# Reading a Nanobody Interface on a CENP-V/GFA Protein

The starting design is a nanobody (VHH) that brings all three CDR loops against its target, a CENP-V/GFA domain-containing protein from leotiomyceta. Every structure here is modeled, so every effect on binding is a prediction, not a measurement.

Target: MLTGSCSCKKIRVELSGQPQTIALCHCADCRKITSCPYSYNFIVLKSDLTVTGTPATLPKMSDSGKAYENYYCNDCGTPVYGTDVSSDKESGTAVIRAGVFDDLSMLQDSKPTIEIYTAKRLKWIAPVEGCMQFEGMPPSA

Starting design: QLQLVESGGGLVQAGGSMRLSCAASRNEQFYYNGWHRQAPGKQRELVAKIVLGSIKYADSVKGRFTISRDNTKNTVYLQMNSLKVEDTAVYYCAAMGFTSEEVYWGQGTQVTVSS

The predicted pose of the binder on its target:
């Protein structure tokens, strides 16, 4: 059971399972949404994620017309998670901004396994050792 | 060399359930895991996939099949419920990993759904 919150603690998250993937994303949207050089994400099943409180939604810029929403705390501004609104609760996933988790030792043991959009990585940031590196989205079969 | 081995196939009556397993011969990181199937006289089609942890299903199996991954066992599963005769096919698992864009395929396991 992993727990976290926004800065003011009005929004809380609980993760009952293991993340499907831990990833860094260097794309421009992630930099803007997190106000950081990249986003640090736990990709999880929606069924494993419990959110307490009422996060606000941030409209997602999407050229494809798919509804993707970023959720944040309207009181303190902390970005918390994002998800595809159209996906099923039973089969869908959510992307938790992993900085919301409270346990520092857990975060230190939660090294990402994948970096995506590395073509956009700031040049003064070194790749994470042992992490899969993709210049954009990885190919899919 | 890395090998993927499917197991769990066989004969099942319509309406039944079956769980397929796909075990990797080495502990290796995969960003893609998938199940595909090929019915007699048809082309291989996607059934379910996990890409960077995000899960997608073919419309024909959505709500009936569930893909999952157990990283401690290097195994990917396909739970198939409410099986239909139309689900009869050879089921193949696939994976893509760090070392290249090479797709690793299993040899397939036969699933036969009788009416």
């Amino acid at each position: 059971m992993l727990t976290g919150s926004c800065s003011c603690k009005k929004i809380r998250v609980e993760l009952s399972g293991q993340p499907q993937t831990i990833a860094l994303c260097h794309c421009a949207d992630c930099r803007k949404i997190t106000s950081c050089p990249y986003s640090y994400n736990f990709i999880v099943l929606k069924s494993d994620l419990t959110v307490t409180g009422t996060p606000a939604t941030l409209p997602k810029m999407s050229d494809s017309g798919k509804a993707y929403e970023n959720y944040y705390c309207n009181d303190c501004g902390t970005p918390v998670y994002g998800t595809d609104v159209s996906s099923d609760k039973e089969s869908g996933t959510a992307v938790i901004r992993a900085g919301v988790f409270d346990d520092l030792s857990m975060l230190q043991d939660s090294k990402p396994t994948i970096e995506i959009y590395t073509a956009k990585r700031l040049k003064w940031i070194a790749p994470v050792e042992g992490c899969m590196q993709f210049e954009g989205m990885p190919p899919s079969a | 060399q890395l090998q993927l081995v499917e197991s769990g196939g066989g004969l099942v009556q319509a309406g039944g359930s079956m769980r397929l397993s796909c075990a990797a011969s080495r502990n290796e990181q995969f960003y893609y895991n998938g199940w595909h199937r090929q019915a007699p006289g048809k082309q291989r089609e996607l059934v379910a996939k996990i890409v960077l942890g995000s899960i997608k299903y073919a419309d024909s199996v959505k709500g009936r099949f569930t893909i999952s991954r157990d990283n401690t066992k290097n195994t990917v599963y396909l739970q198939m419920n409410s099986l239909k005769v139309e689900d009869t096919a050879v089921y193949y698992c696939a994976a893509m990993g760090f070392t290249s864009e090479e797709v690793y395929w299993g040899q397939g396991t036969q699933v036969t759904v009788s009416s």

Numbering runs sequentially along each chain. The binder's Tyr31, Tyr32, Lys49 and Met96 gather around the target's C-terminal tail, Pro138 to Ala141. Binder Leu52 rests on target Ile114, Ile116 and Pro138, while binder Phe98 covers target Met132.

## The tail and the neighboring hydrophobic patch

Round 1 puts phenylalanine in place of Tyr31, which makes for a worse predicted binder. The CDR1 tyrosine lies against target Met132, Phe134, Pro138 and Pro139 and hydrogen-bonds to the Pro139 backbone. The variant cannot be placed reliably. Since only a hydroxyl is removed, that bond probably helps anchor the ring.

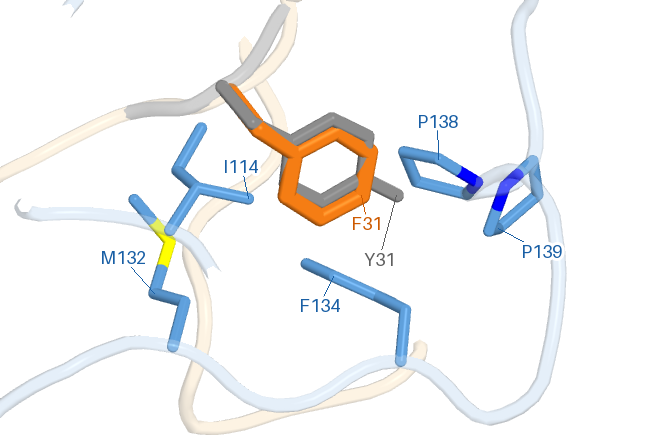
Phenylalanine in place of Tyr31, laid onto the earlier pose near target Phe134 and Pro139, with the old side chain gray, the new orange and target residues blue. Throughout, dashed lines are the polar contacts of just the one model drawn; the discussion ignores those that don't recur across predictions.

In round 2, with glutamine in place of Val51, predicted recognition improves over the incumbent, the best design so far. The CDR2 valine only grazes target Ser140. Glutamine's longer, polar side chain hydrogen-bonds to that serine and to the target backbone at Pro138 and Pro139, apparently satisfying groups that valine cannot. Gln51 is kept.

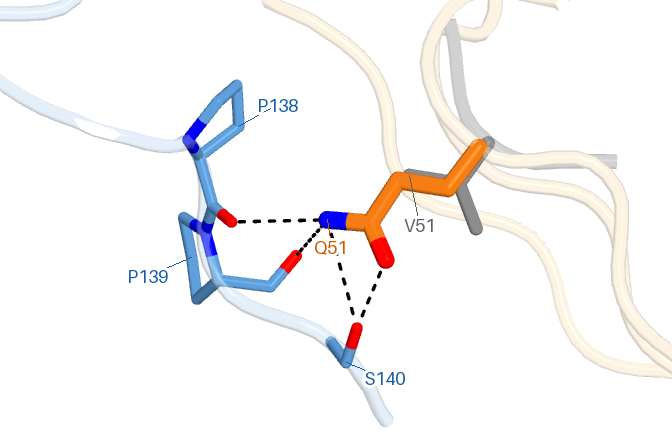
Glutamine in place of Val51, with target Pro138, Pro139 and Ser140.

Round 3 tries phenylalanine in place of Leu52, by the model's reckoning a far weaker binder than the incumbent. Leucine nestles among target Ile114, Ile116, Met137 and Pro138, whereas the variant finds no dependable fit. Both residues are hydrophobic, so size or shape is the likely problem.

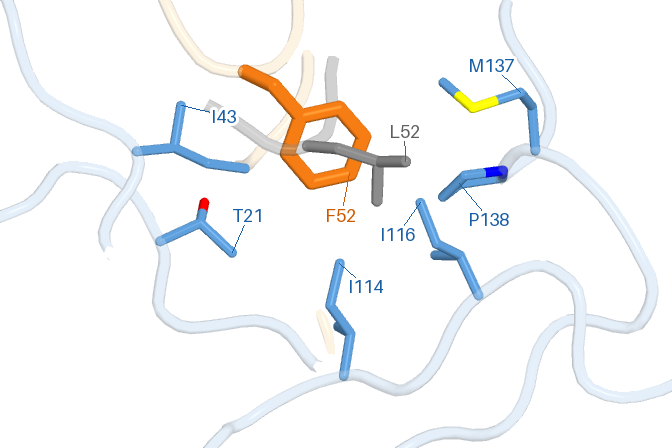
Phenylalanine in place of Leu52, with target Ile114, Ile116, Met137 and Pro138.

In round 4, methionine in place of Phe30 and glycine in place of Met96 make for a much worse predicted binder, with no settled placement. Phe30 has no consistent target contact, but Met96 supports target Pro139, Ser140 and Ala141. Glycine removes that support and may loosen CDR3, although the two substitutions cannot be judged separately.

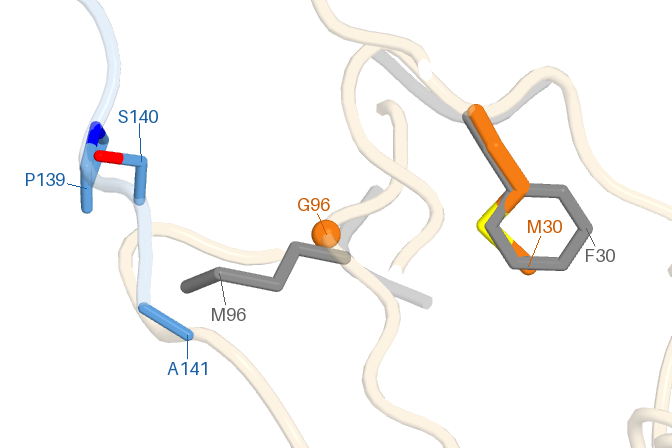
Methionine in place of Phe30 and glycine in place of Met96, with target Pro139 to Ala141.

Round 5 combines methionine in place of Tyr31 with valine in place of Gln51, and modeled recognition is far poorer. The pair gives up a ring lying on target Phe134, Pro138 and Pro139, along with both side chains' hydrogen bonds to the tail. No convincing complex forms, perhaps because two anchors go at once.

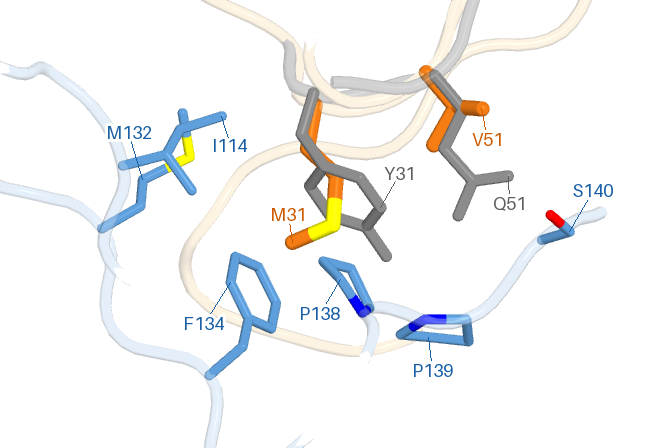
Methionine in place of Tyr31 and valine in place of Gln51, laid onto the earlier pose near target Phe134 and Pro138 to Ser140.

With tyrosine in place of Val103, the round 6 variant is computed to bind far more weakly. This CDR3 valine touches the target's last residue, Ala141. The variant's position is uncertain, which suggests there is little room for a large ring at the tail's tip.

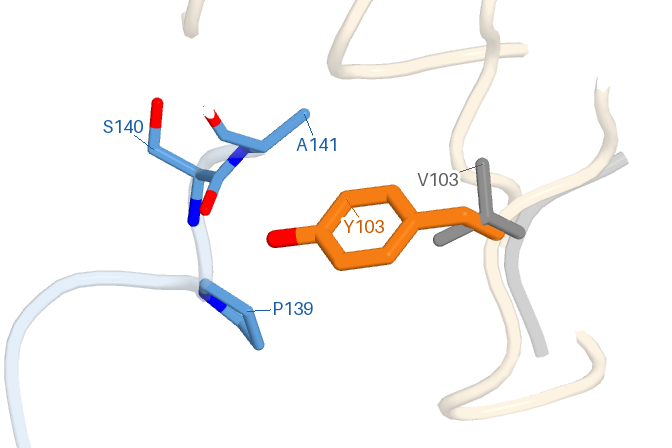
Tyrosine in place of Val103, with target Pro139 to Ala141.

In round 7, isoleucine in place of Met96 makes for a better predicted binder. Isoleucine lets go of target Pro139 but still meets Ser140 and Ala141. Binder Trp105 now reaches target Ala141 and the binder's Leu52 backbone bonds to target Thr21, while binder Gln51 loses its bond to target Pro139. The shorter, branched side chain may let the tail seat more snugly. Ile96 joins Gln51 in the incumbent.

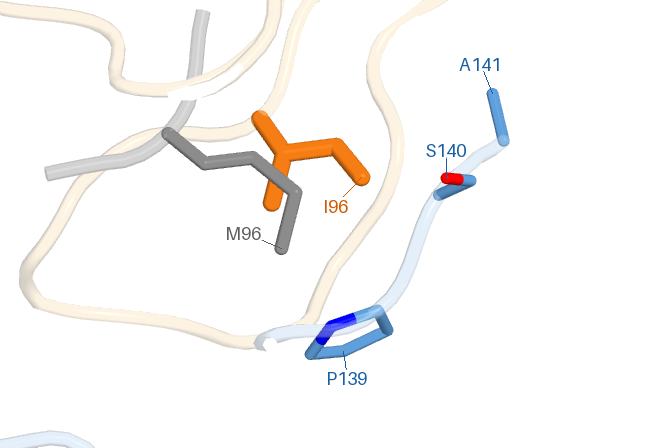
Isoleucine in place of Met96, with target Pro139 to Ala141.

Round 8 returns to phenylalanine in place of Leu52, and predicted recognition is far poorer than in the new incumbent. Leucine here contacts target Ile114, Phe134 and Pro138, besides its backbone bond to Thr21. Again the variant has no clear placement, reinforcing the inference that this patch is selective about shape.

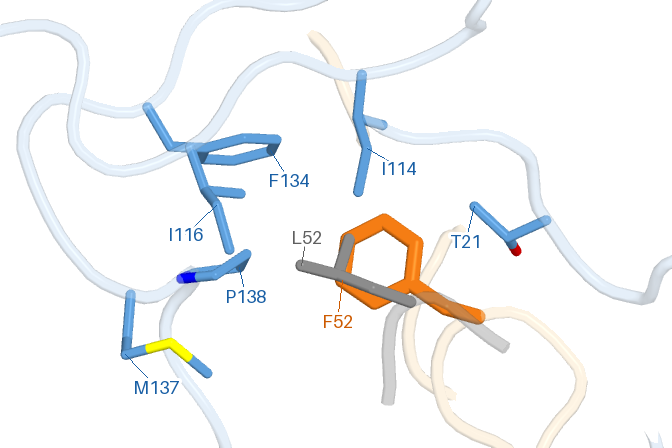
Phenylalanine in place of Leu52, with target Thr21, Ile114, Phe134 and Pro138.

Round 9 puts arginine in place of Tyr32, and the model expects much weaker binding. Tyrosine lies against target Ser140 and Ala141, while the arginine variant cannot be positioned with confidence. A flexible, charged chain seems a poor replacement for that flat wall.

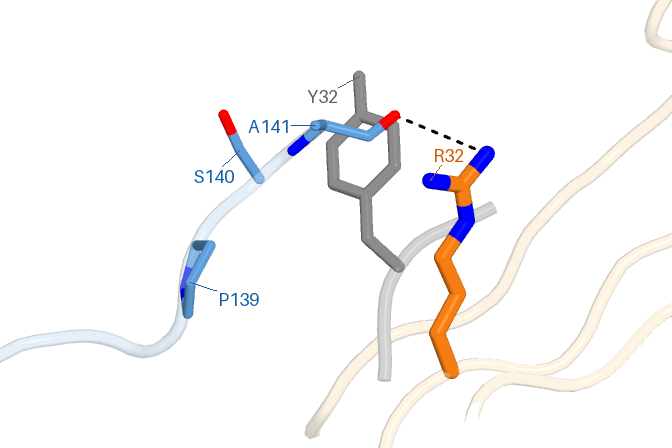
Arginine in place of Tyr32, with target Pro139 to Ala141.

## CDR2 between the target's strands and tail

In round 10, threonine in place of Gly53 makes for a far worse modeled binder. Glycine's backbone bonds to target Thr21. Threonine instead contacts target Ile43 and Val95 and makes a backbone bond to Thr93. The nanobody shifts, and its Leu52 gains packing but loses its own bond to target Thr21. The original seating may need glycine's smallness, and new contacts need not mean a better fit.

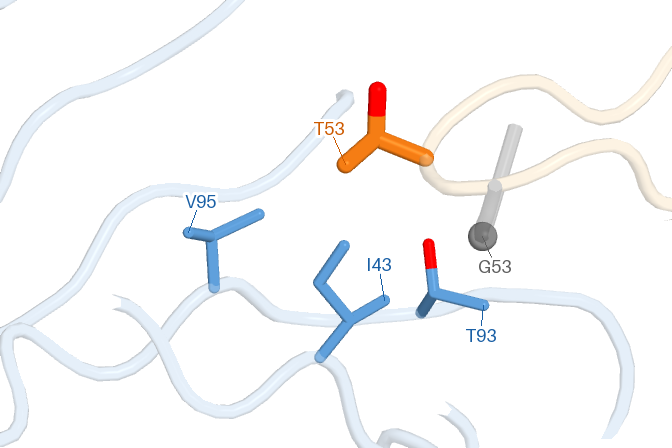
Threonine in place of Gly53, with the old binder laid onto the new pose near target Ile43, Thr93 and Val95.

Round 11 pairs phenylalanine in place of Leu52 with tyrosine in place of Phe98, and computed recognition is far poorer. In the incumbent, Leu52 fills the hydrophobic patch and Phe98 covers target Met132 and Phe134. The variant yields no trustworthy complex. Phe52 does that on its own, so little is learned about Tyr98.

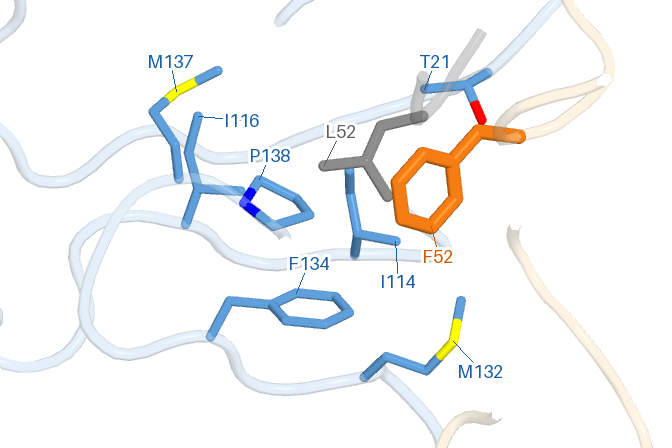
Phenylalanine in place of Leu52, with target Ile114, Ile116, Met132 and Phe134.

With methionine in place of Gln51, round 12 gives a weaker binder by the model's reckoning. Methionine still touches target Pro138 and Ser140 but lacks glutamine's hydrogen bonds to them. Binder Lys49 also loses its bond to target Ser140, and binder His36 and Trp105 part from target Ala141. Taken with the earlier valine, this suggests that the amide matters more than length alone.

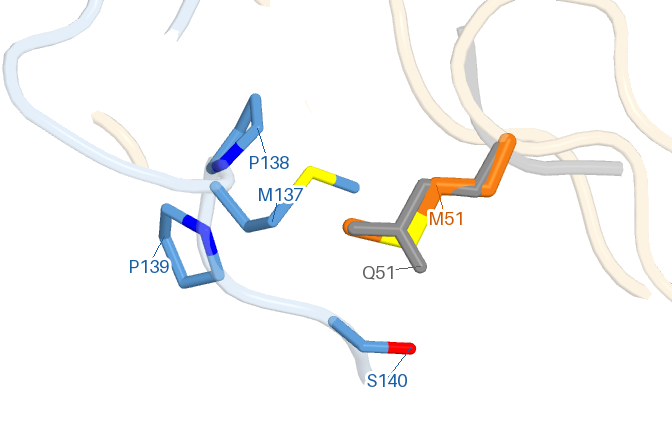
Methionine in place of Gln51, with target Met137 to Ser140.

## CDR3 and the strand before the tail

In round 13, tyrosine in place of Phe98 and threonine in place of Val103 make for a far better predicted binder. Tyr98 keeps the ring contacts with target Met132 and Phe134 and adds a hydrogen bond to the Gln133 backbone. Thr103 only brushes target Ala141, where valine rested against it.

Elsewhere, binder Gln29 meets target Met132, binder Leu52 regains target Ile116, and binder Lys62 bonds to the backbone of target Ser86. The binder's backbone bonds to target Thr21 disappear. A hydroxyl satisfying an exposed strand is an appealing explanation, but neither substitution is tested alone. Both are carried forward.

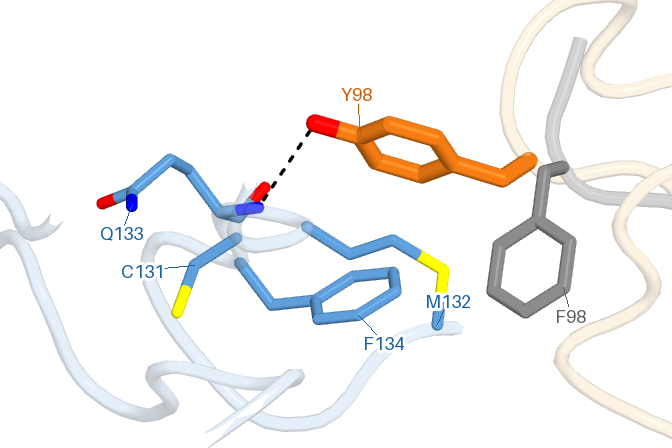
Tyrosine in place of Phe98, with target Met132, Gln133 and Phe134.

Round 14 brings tyrosine in place of Gln29 and methionine in place of Tyr98, and predicted recognition is much poorer. Residue 29 leaves target Met132 and merely skims Gln20 and Thr21. Met98 retains target Met132 but loses Phe134 and the Gln133 bond, and binder Leu52 and Ile55 shed contacts too. The hold on this strand appears to loosen, through either substitution or both.

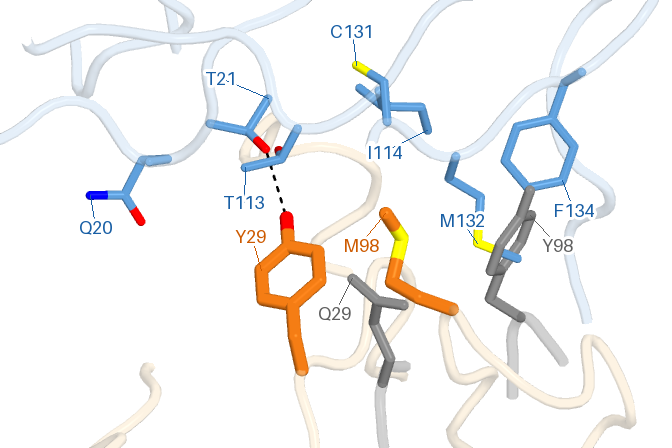
Tyrosine in place of Gln29 and methionine in place of Tyr98, with target Gln20, Thr21, Met132 and Phe134.

## The flanks of CDR2

Round 15 sets glutamate in place of Ile55, and the model expects a far weaker binder. Isoleucine leans on target Thr93 and bonds to it through the binder's backbone. Glutamate makes only glancing contact there, and the nanobody moves, taking its Tyr31 and Leu52 off target Phe134. New contacts elsewhere do not compensate. The cost of partly burying a charge may drive the shift.

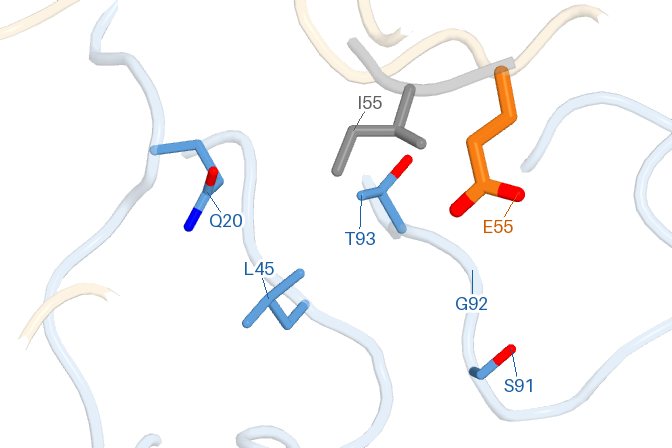
Glutamate in place of Ile55, with target Ser91, Gly92 and Thr93.

In round 16, threonine in place of Lys49 makes for a much worse predicted binder. Lysine hydrogen-bonds to target Ser140, while threonine, presumably too short, makes no lasting contact. Binder Gln51 also loses its bond to that serine, binder Leu52 leaves target Ile116, and the salt bridge from binder Lys56 to target Asp84 breaks.

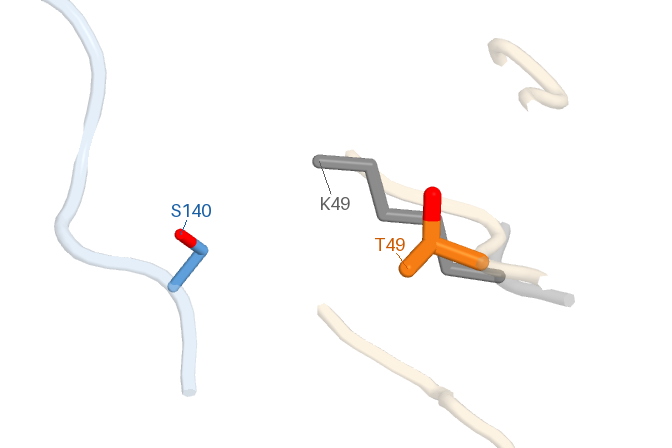
Threonine in place of Lys49, with target Ser140.

## The whole interface

The best design comes from round 13. It carries Gln51, Ile96, Tyr98 and Thr103, has a confidently modeled interface, and is predicted to bind far better than the start.

Final design: QLQLVESGGGLVQAGGSMRLSCAASRNEQFYYNGWHRQAPGKQRELVAKIQLGSIKYADSVKGRFTISRDNTKNTVYLQMNSLKVEDTAVYYCAAIGYTSEETYWGQGTQVTVSS

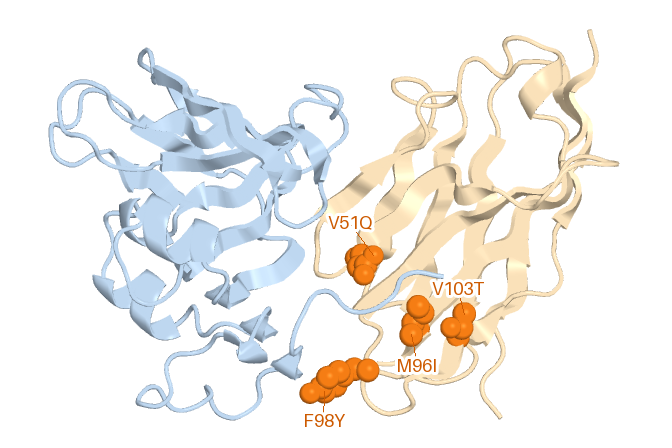
The final complex, with the target pale blue, the binder pale orange and side chains that differ from the start as orange spheres.

The predictions favor a binder that encloses the target's tail and satisfies its polar groups. Binder Tyr31, Lys49 and Gln51 supply hydrogen bonds, while aromatic Tyr32 and branched Ile96 supply packing. Beside the tail, they favor leucine at binder position 52, glycine at 53 and nonpolar isoleucine at 55. In CDR3, they favor tyrosine at 98, against the target's Met132 to Phe134 strand, together with a small threonine at 103. They argue against aromatic bulk at 52 or 103, threonine at 53, arginine at 32, glutamate at 55, and giving up the hydrogen-bonding groups that reach the tail.